# Nanobody variants against a nuclear transport factor 2 family protein

The target is a nuclear transport factor 2 family protein. Its binding site is a largely nonpolar surface formed by helices and neighbouring loops, one of them rich in proline.

Target sequence: MTDEEIRARNLATLHRALAAVGDVQAQMAHYTDDAVFEFPYAAPPGRVEGKQVITEYLTGALAIFEMKLTVTEVHATTDPDKFVAEFTSEGRVTTTGKPYSNTYISVVRFRDGLICSQKEFYNPNAAVEALTPDE

Starting nanobody: EVQLLESGGGEVQPGGSLRLSCAASGFTSSGGGSSWYRQAPGKQREWVSVIYSSDITWYAESVKGRFTISRDNAKNTLYLQMSSLRAEDTAVYYCAKSLGFFVAEPQYWGQGTLVTVKP

Predicted starting complex, target first:
């Protein structure tokens, strides 16, 4: 495959994966079994390894954060297996009932047309605010 | 009110073992993670281990294979089993809890328990 063909395949996969957020099974179908998901502004921990472990982690997290993502821009790189995606979220936190939104950059890497690495940056203060009950 | 209270610290010989406990009370949510941190004299507080409500566990590289985090939900208690202790493990150990996922640091902290590994 040419680099252009690889980029087109990976871009389509990226859009499908981000559109599936809220359905962890559908989302994770686009990931390799050994995938790594990193959240550099989250602790502890900021790194989750393996599709099964990521599935369990996201199932827990997305039961609390009910949200829909909107892709705002995707940047191809000189590596046809590496993209940078900008997107936003809108939704609510189920434990407090409070609205939640965020802005994101994810660095996403592919292997054989599946996501093998995702590093996701966002505003963690927005998460704290939405998780904190009102008085 | 939310409270976290550590216990089980003390003096131990190199190569020895200790089990730390953290009693939790006043929590209205079980989401997020329960974790251990430590602070050696003159150093910044550092993360040691976490256990999430899903029972997934993670460890700092410096303690991997030597420390085991666990919890007893019926007793609302978090544990840290420490083995093969070294001088560099000397620190005040803190129990901590996060409100949920995606936050940068825990929102609730205990007062700490001192672990001293004798030279």
């Amino acid at each position: 495959m040419t680099d252009e063909e690889i980029r087109a395949r990976n871009l389509a996969t990226l859009h499908r994966a981000l559109a599936a957020v809220g359905d962890v099974q559908a989302q994770m179908a686009h990931y390799t079994d050994d995938a790594v998901f990193e959240f550099p502004y989250a602790a502890p921990p900021g790194r989750v390894e393996g599709k099964q472990v990521i599935t369990e982690y996201l199932t827990g997290a997305l039961a609390i954060f009910e949200m829909k993502l909107t892709v705002t821009e995707v940047h191809a790189t000189t590596d046809p297996d590496k993209f940078v995606a900008e997107f936003t979220s809108e939704g609510r936190v189920t434990t407090t009932g409070k609205p939640y939104s965020n802005t994101y950059i994810s660095v996403v890497r592919f292997r054989d047309g599946l996501i093998c690495s995702q590093k996701e940056f966002y505003n963690p203060n927005a998460a704290v605010e939405a998780l904190t009950p009102d008085e | 009110e939310v409270q976290l209270l550590e216990s089980g610290g003390g003096e131990v010989q190199p190569g020895g073992s200790l089990r730390l406990s953290c009693a939790a009370s006043g929590f209205t949510s079980s989401g997020g993670g329960s974790s251990w941190y430590r602070q050696a004299p003159g150093k910044q507080r550092e993360w040691v281990s976490v256990i999430y409500s899903s029972d997934i566990t993670w460890y700092a590289e410096s303690v991997k294979g030597r420390f085991t985090i666990s919890r007893d939900n019926a007793k609302n208690t978090l544990y840290l089993q420490m083995s093969s202790l070294r001088a560099e493990d000397t620190a005040v150990y803190y129990c901590a809890k996060s409100l949920g996922f995606f936050v940068a640091e825990p929102q609730y902290w205990g007062q700490g328990t001192l672990v001293t590994v004798k030279p």

All structures and binding effects here are computed, and only experiments could confirm them. Residues are numbered sequentially along each chain, not by an antibody scheme. Each step mutates the binder and is compared with the reference, the best design so far.

## The CDR3 and CDR2 contact surface

Is the combination of Trp58Phe in CDR2 with Val103Gly and Glu105Val in CDR3 predicted to improve on the reference? No, it is a large step backward. In the reference, Trp58 rests on target Val48 and Val53, Val103 meets target Ala127 and Val128 and shares a backbone hydrogen bond with target Ala43, and Glu105 grazes that alanine. The variant cannot be placed reliably, and no single mutation can be blamed.

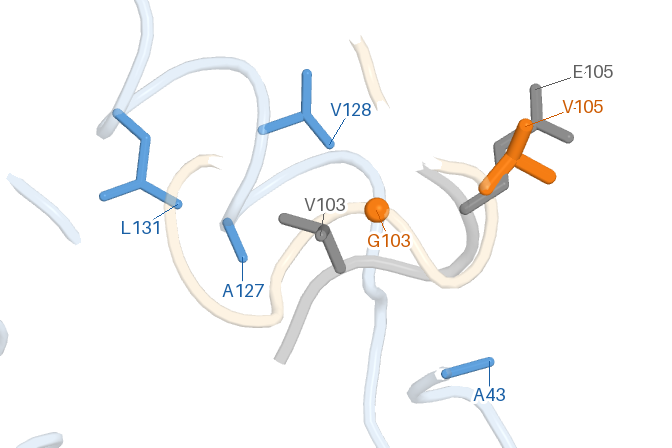
Val103Gly and Glu105Val are overlaid on the earlier pose, with old side chains gray, new ones orange, and target Ala43, Ala127 and Val128 blue. Here and below, any dashes link polar atoms that lie close in one sampled model; the text counts only contacts that most of the models share.

What does Phe101Trp in CDR3 mean for target engagement? Much weaker engagement is predicted. Phe101 lies against a target helix at Tyr57, Gly60, Ala61 and Ile64. Tryptophan yields no dependable pose, suggesting that its larger ring does not fit there.

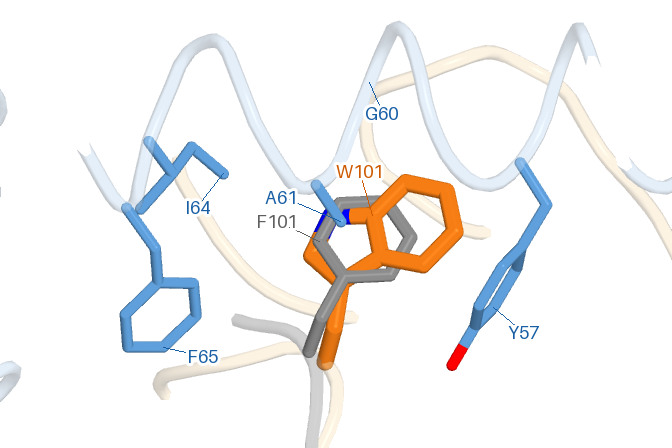
Phe101Trp is shown with target Tyr57, Gly60, Ala61 and Ile64.

What happens when the binder carries Tyr52Val in CDR2? Predicted binding deteriorates sharply. Tyr52 hydrogen-bonds to the backbone of target Pro44 and leans on target Tyr57. Valine has neither the hydroxyl nor the reach, which may explain why no clear complex emerges.

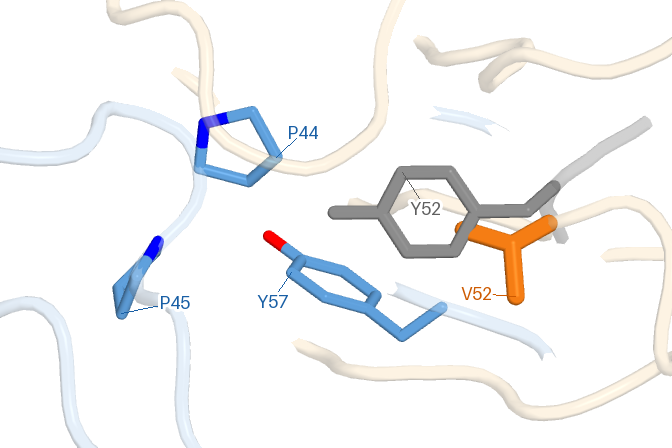
Tyr52Val is shown with target Pro44, Pro45 and Tyr57.

## The CDR1 edge

In which direction does Ser30Asp in CDR1 push binding? Strongly upward, by the prediction, and the variant becomes the reference. Neither serine nor the negatively charged aspartate holds a steady contact with the target. Elsewhere, binder Val50 eases off target Pro44 and binder Val103 off target Ala127, so the contacts do not explain the gain.

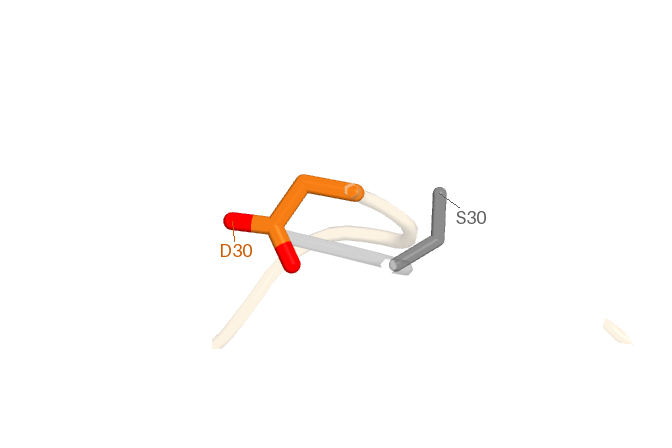
Ser30Asp is shown with no target residue close enough to draw.

## Along CDR3 and its neighbours

What is the predicted effect of Ala104Val in CDR3? Negative, and strongly so. Alanine sits on target Pro124, whereas valine meets target Val128, and binder Tyr52 loses its packing with target Tyr57. In this background, the branched side chain may shift how the binder sits.

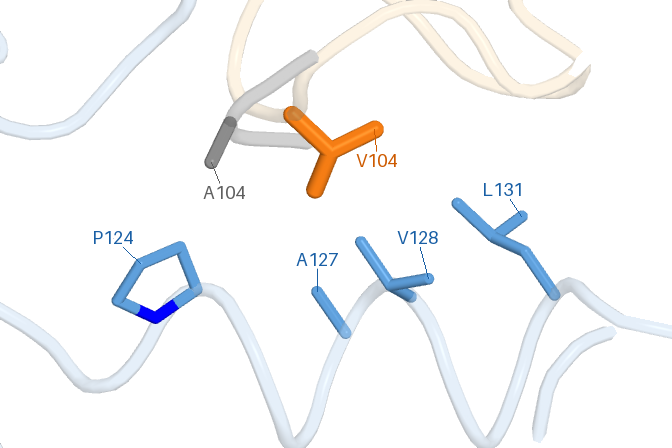
Ala104Val is shown near target Pro124 and Val128, with the old binder overlaid on the new pose.

Is Gly100Ser in CDR3 expected to improve on the reference? No, it is a major setback. Gly100 only brushes target Leu131, yet the serine variant has no reliable pose. The loop may need a backbone shape or close approach that glycine allows.

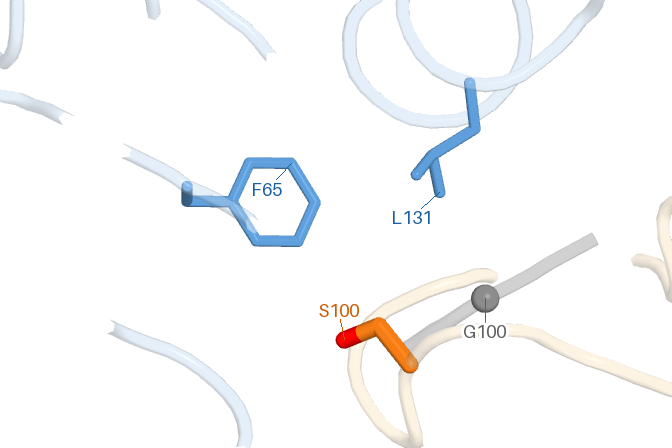
Gly100Ser is shown with target Phe65 and Leu131.

What follows for engagement from Val50Ile in CDR2 together with Leu99Val and Phe102Asp in CDR3? It is predicted to be much weaker. Beforehand, Val50 skims target Pro44 and Pro45, Leu99 meets target Leu131 and Thr132, and Phe102 nestles among target Phe39, Ala61, Phe65 and Tyr122. Afterward, no convincing complex forms in the model. Burying a charge in that nonpolar pocket is a plausible cause, although this step does not isolate it.

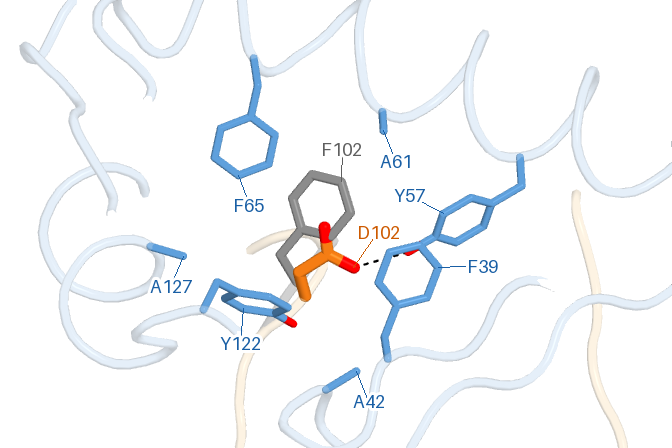
Phe102Asp is shown with target Phe39, Ala61, Phe65 and Tyr122.

What happens to binding with Ala104Phe? It is expected to deteriorate badly. Alanine touches target Pro124 with only a methyl group for a side chain, and the phenylalanine variant cannot be positioned with confidence. A ring probably exceeds the space available.

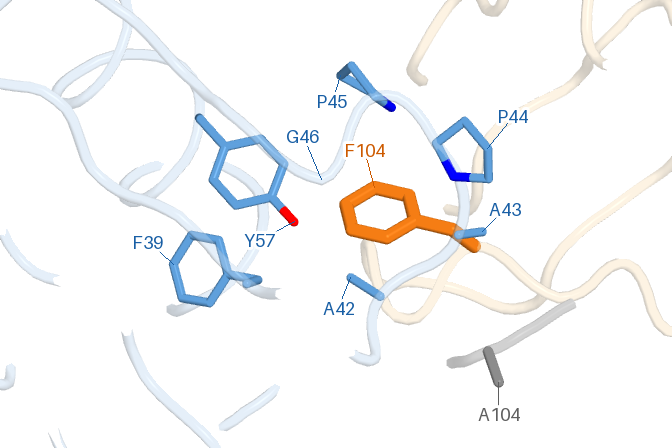
Ala104Phe is overlaid on the earlier pose near target Phe39, Ala42, Ala43 and Pro44.

Which way does Val103Gly alone push binding? Steeply downward, in the prediction, with no settled pose. Val103 touches target Val128 and hydrogen-bonds, backbone to backbone, with target Ala43. Glycine could still make that bond, so lost packing and added flexibility are the likelier causes.

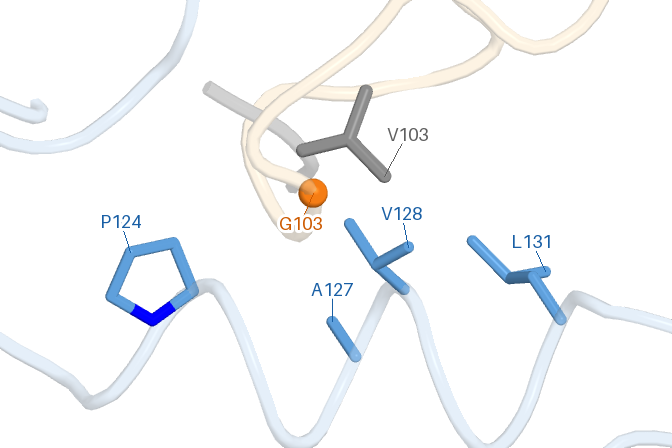
Val103Gly is shown with target Pro124, Ala127, Val128 and Leu131.

What is the computed effect of Phe102Asn? Strongly negative. Phe102 occupies the pocket of target Phe39, Ala61, Phe65 and Tyr122, and its backbone hydrogen-bonds to that tyrosine. Asparagine leaves the pose uncertain, suggesting that a small polar group suits this pocket poorly even without a charge.

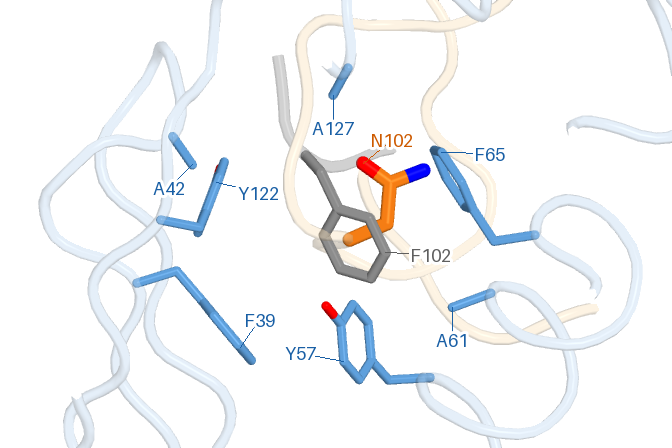
Phe102Asn is shown with target Phe39, Ala61, Phe65 and Tyr122.

## Across CDR1, CDR2 and CDR3

Is Gly31Tyr in CDR1 predicted to be an improvement? No, it falls far behind. Glycine lightly touches target Ile64, while tyrosine lies against target Thr95. The new contact does not explain the loss, though replacing glycine may strain the loop.

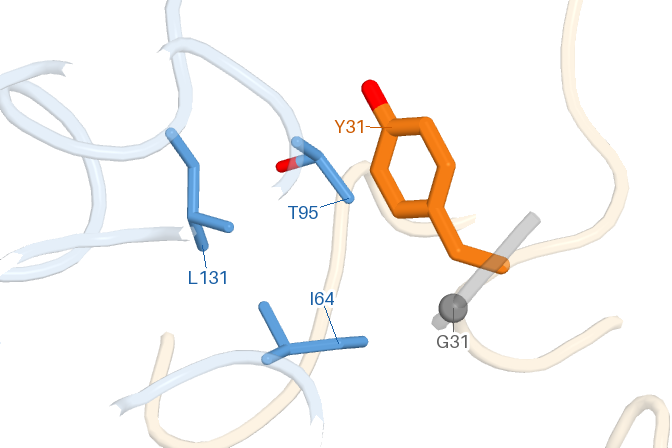
Gly31Tyr is shown with target Ile64, Thr95 and Leu131.

What do Asp55Ser and Trp58Phe in CDR2, combined with Ala104Val, mean for engagement? Stronger engagement is predicted, and all three join Ser30Asp in the reference. Position 55 loses a negative charge but has no stable target contact either way. Phe58 keeps the tryptophan's contacts with target Pro45, Val48 and Val53, though here it misses target Tyr57.

Val104 now stays on target Pro124, as alanine does. Since Ala104Val alone fares much worse, its effect seems to depend on the accompanying mutations, and none of the three can take the credit individually.

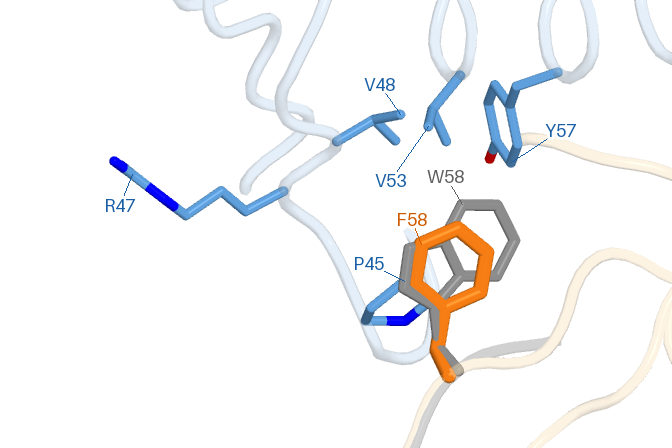
Trp58Phe is shown with target Pro45, Val48, Val53 and Tyr57.

What happens when this reference carries Val103Gly? Predicted binding again deteriorates sharply. Valine still bonds through its backbone to target Ala43 and rests on target Val128, while glycine gives no trustworthy pose. The need for this side chain appears to persist in the new background.

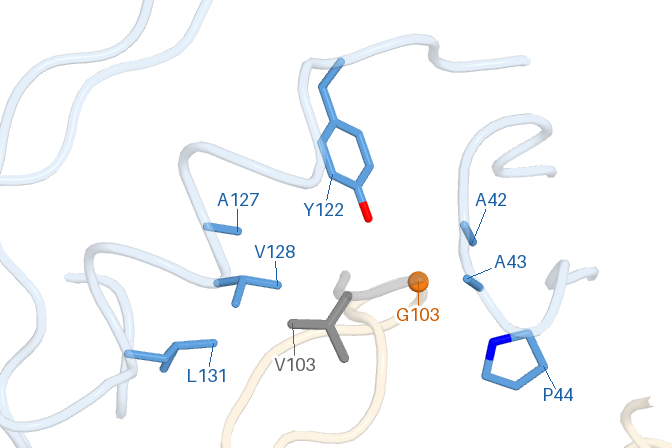
Val103Gly is shown with target Ala43, Ala127 and Val128.

In which direction does Ile56Leu in CDR2 move binding? Upward, as computed, and the mutation is carried forward. In the reference, isoleucine lies against target Glu56. Leucine keeps that contact and also reaches target Tyr57, perhaps because branching farther from the backbone fits this helix better.

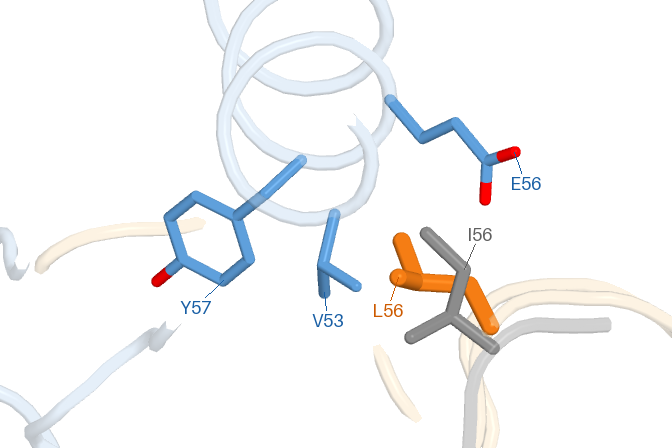
Ile56Leu is shown with target Val53, Glu56 and Tyr57.

## The CDR3 tip

What is the expected effect of Phe101Gly? Heavily negative. The ring's contacts with target Tyr57, Gly60, Ala61 and Ile64 vanish, and glycine makes no lasting replacement. Binder Phe102 leaves target Ala61 and Phe65 for target Tyr57 and a backbone bond to target Ala43, binder Val103 gains target Phe65, and binder Phe58 ends up clear of target Tyr57. Phe101 thus seems to hold its neighbours in register.

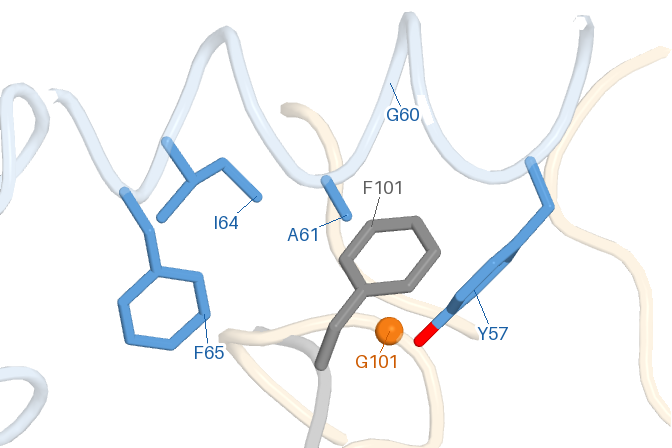
Phe101Gly is shown with target Tyr57, Gly60, Ala61 and Ile64.

Is Val104Ser predicted to improve on the reference? No, the two are roughly equal, and valine stays. Both residues sit on target Pro124, which suggests that this position can accept a small polar side chain.

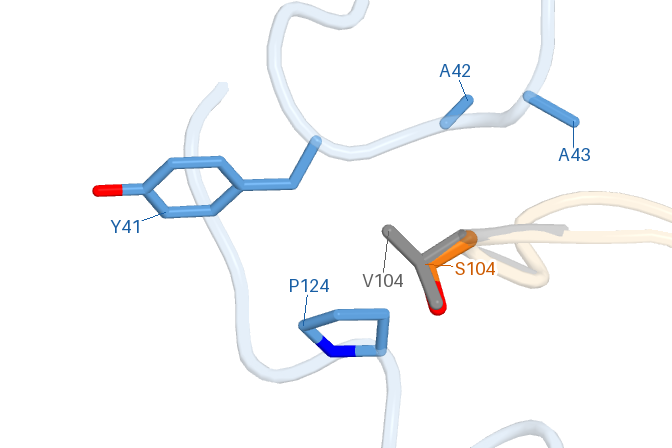
Val104Ser is shown with target Tyr41, Ala42, Ala43 and Pro124.

What is the consequence of Val103Tyr for engagement? Much weaker engagement is expected. Valine's contacts with target Ala43 and Val128 give way to tyrosine packing against target Phe39, Phe65, Tyr122 and Ala127, with a backbone bond to target Tyr122. Binder Phe102 trades target Phe65 and Tyr122 for target Tyr57, and binder Val104 gains target Val128 and Leu131. The new ring appears to displace Phe102 from much of its pocket, at a cost the new contacts do not repay.

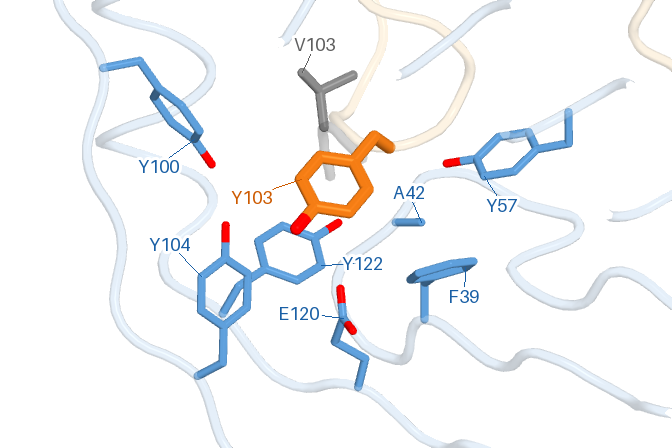
Val103Tyr is shown near target Phe39, Tyr57 and Tyr122, with the old binder overlaid on the new pose.

## The whole interface

The best design of the series carries Ser30Asp, Asp55Ser, Ile56Leu, Trp58Phe and Ala104Val. It is predicted to bind far better than the start, and its interface is modelled with confidence.

Its sequence: EVQLLESGGGEVQPGGSLRLSCAASGFTSDGGGSSWYRQAPGKQREWVSVIYSSSLTFYAESVKGRFTISRDNAKNTLYLQMSSLRAEDTAVYYCAKSLGFFVVEPQYWGQGTLVTVKP

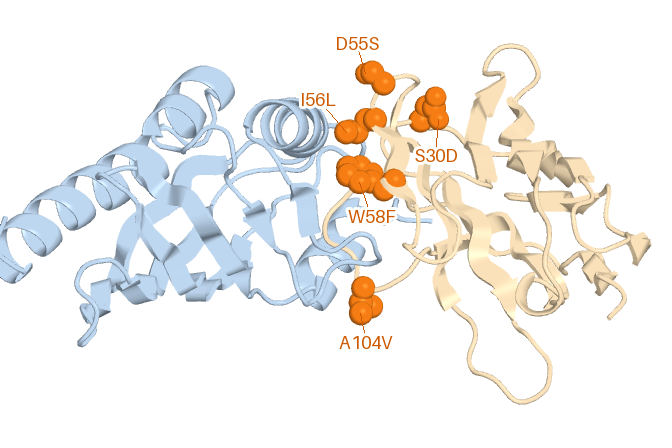
The final complex shows the target in pale blue and the binder in pale orange, with side chains that differ from the start as orange spheres.

The predictions favor a nonpolar, closely sized CDR3 tip: Phe101 against the target helix, Phe102 in the aromatic pocket with its backbone bonded to target Tyr122, and Val103 on target Val128 with its backbone bonded to target Ala43. Binder position 104 suits a small residue resting on target Pro124, with valine acceptable only in some backgrounds.

In CDR2, they favor Tyr52 and Leu56 against target Tyr57, with Phe58 alongside, though Phe58 and Ser55 are supported only as part of a combination. In CDR1 they favor Asp30, for reasons the contacts leave open. They argue against serine for binder Gly100 or tyrosine for binder Gly31, shortening Tyr52 to valine, enlarging or removing the side chains at 101 and 103, placing a small polar or charged residue at 102, and adding a ring at 104.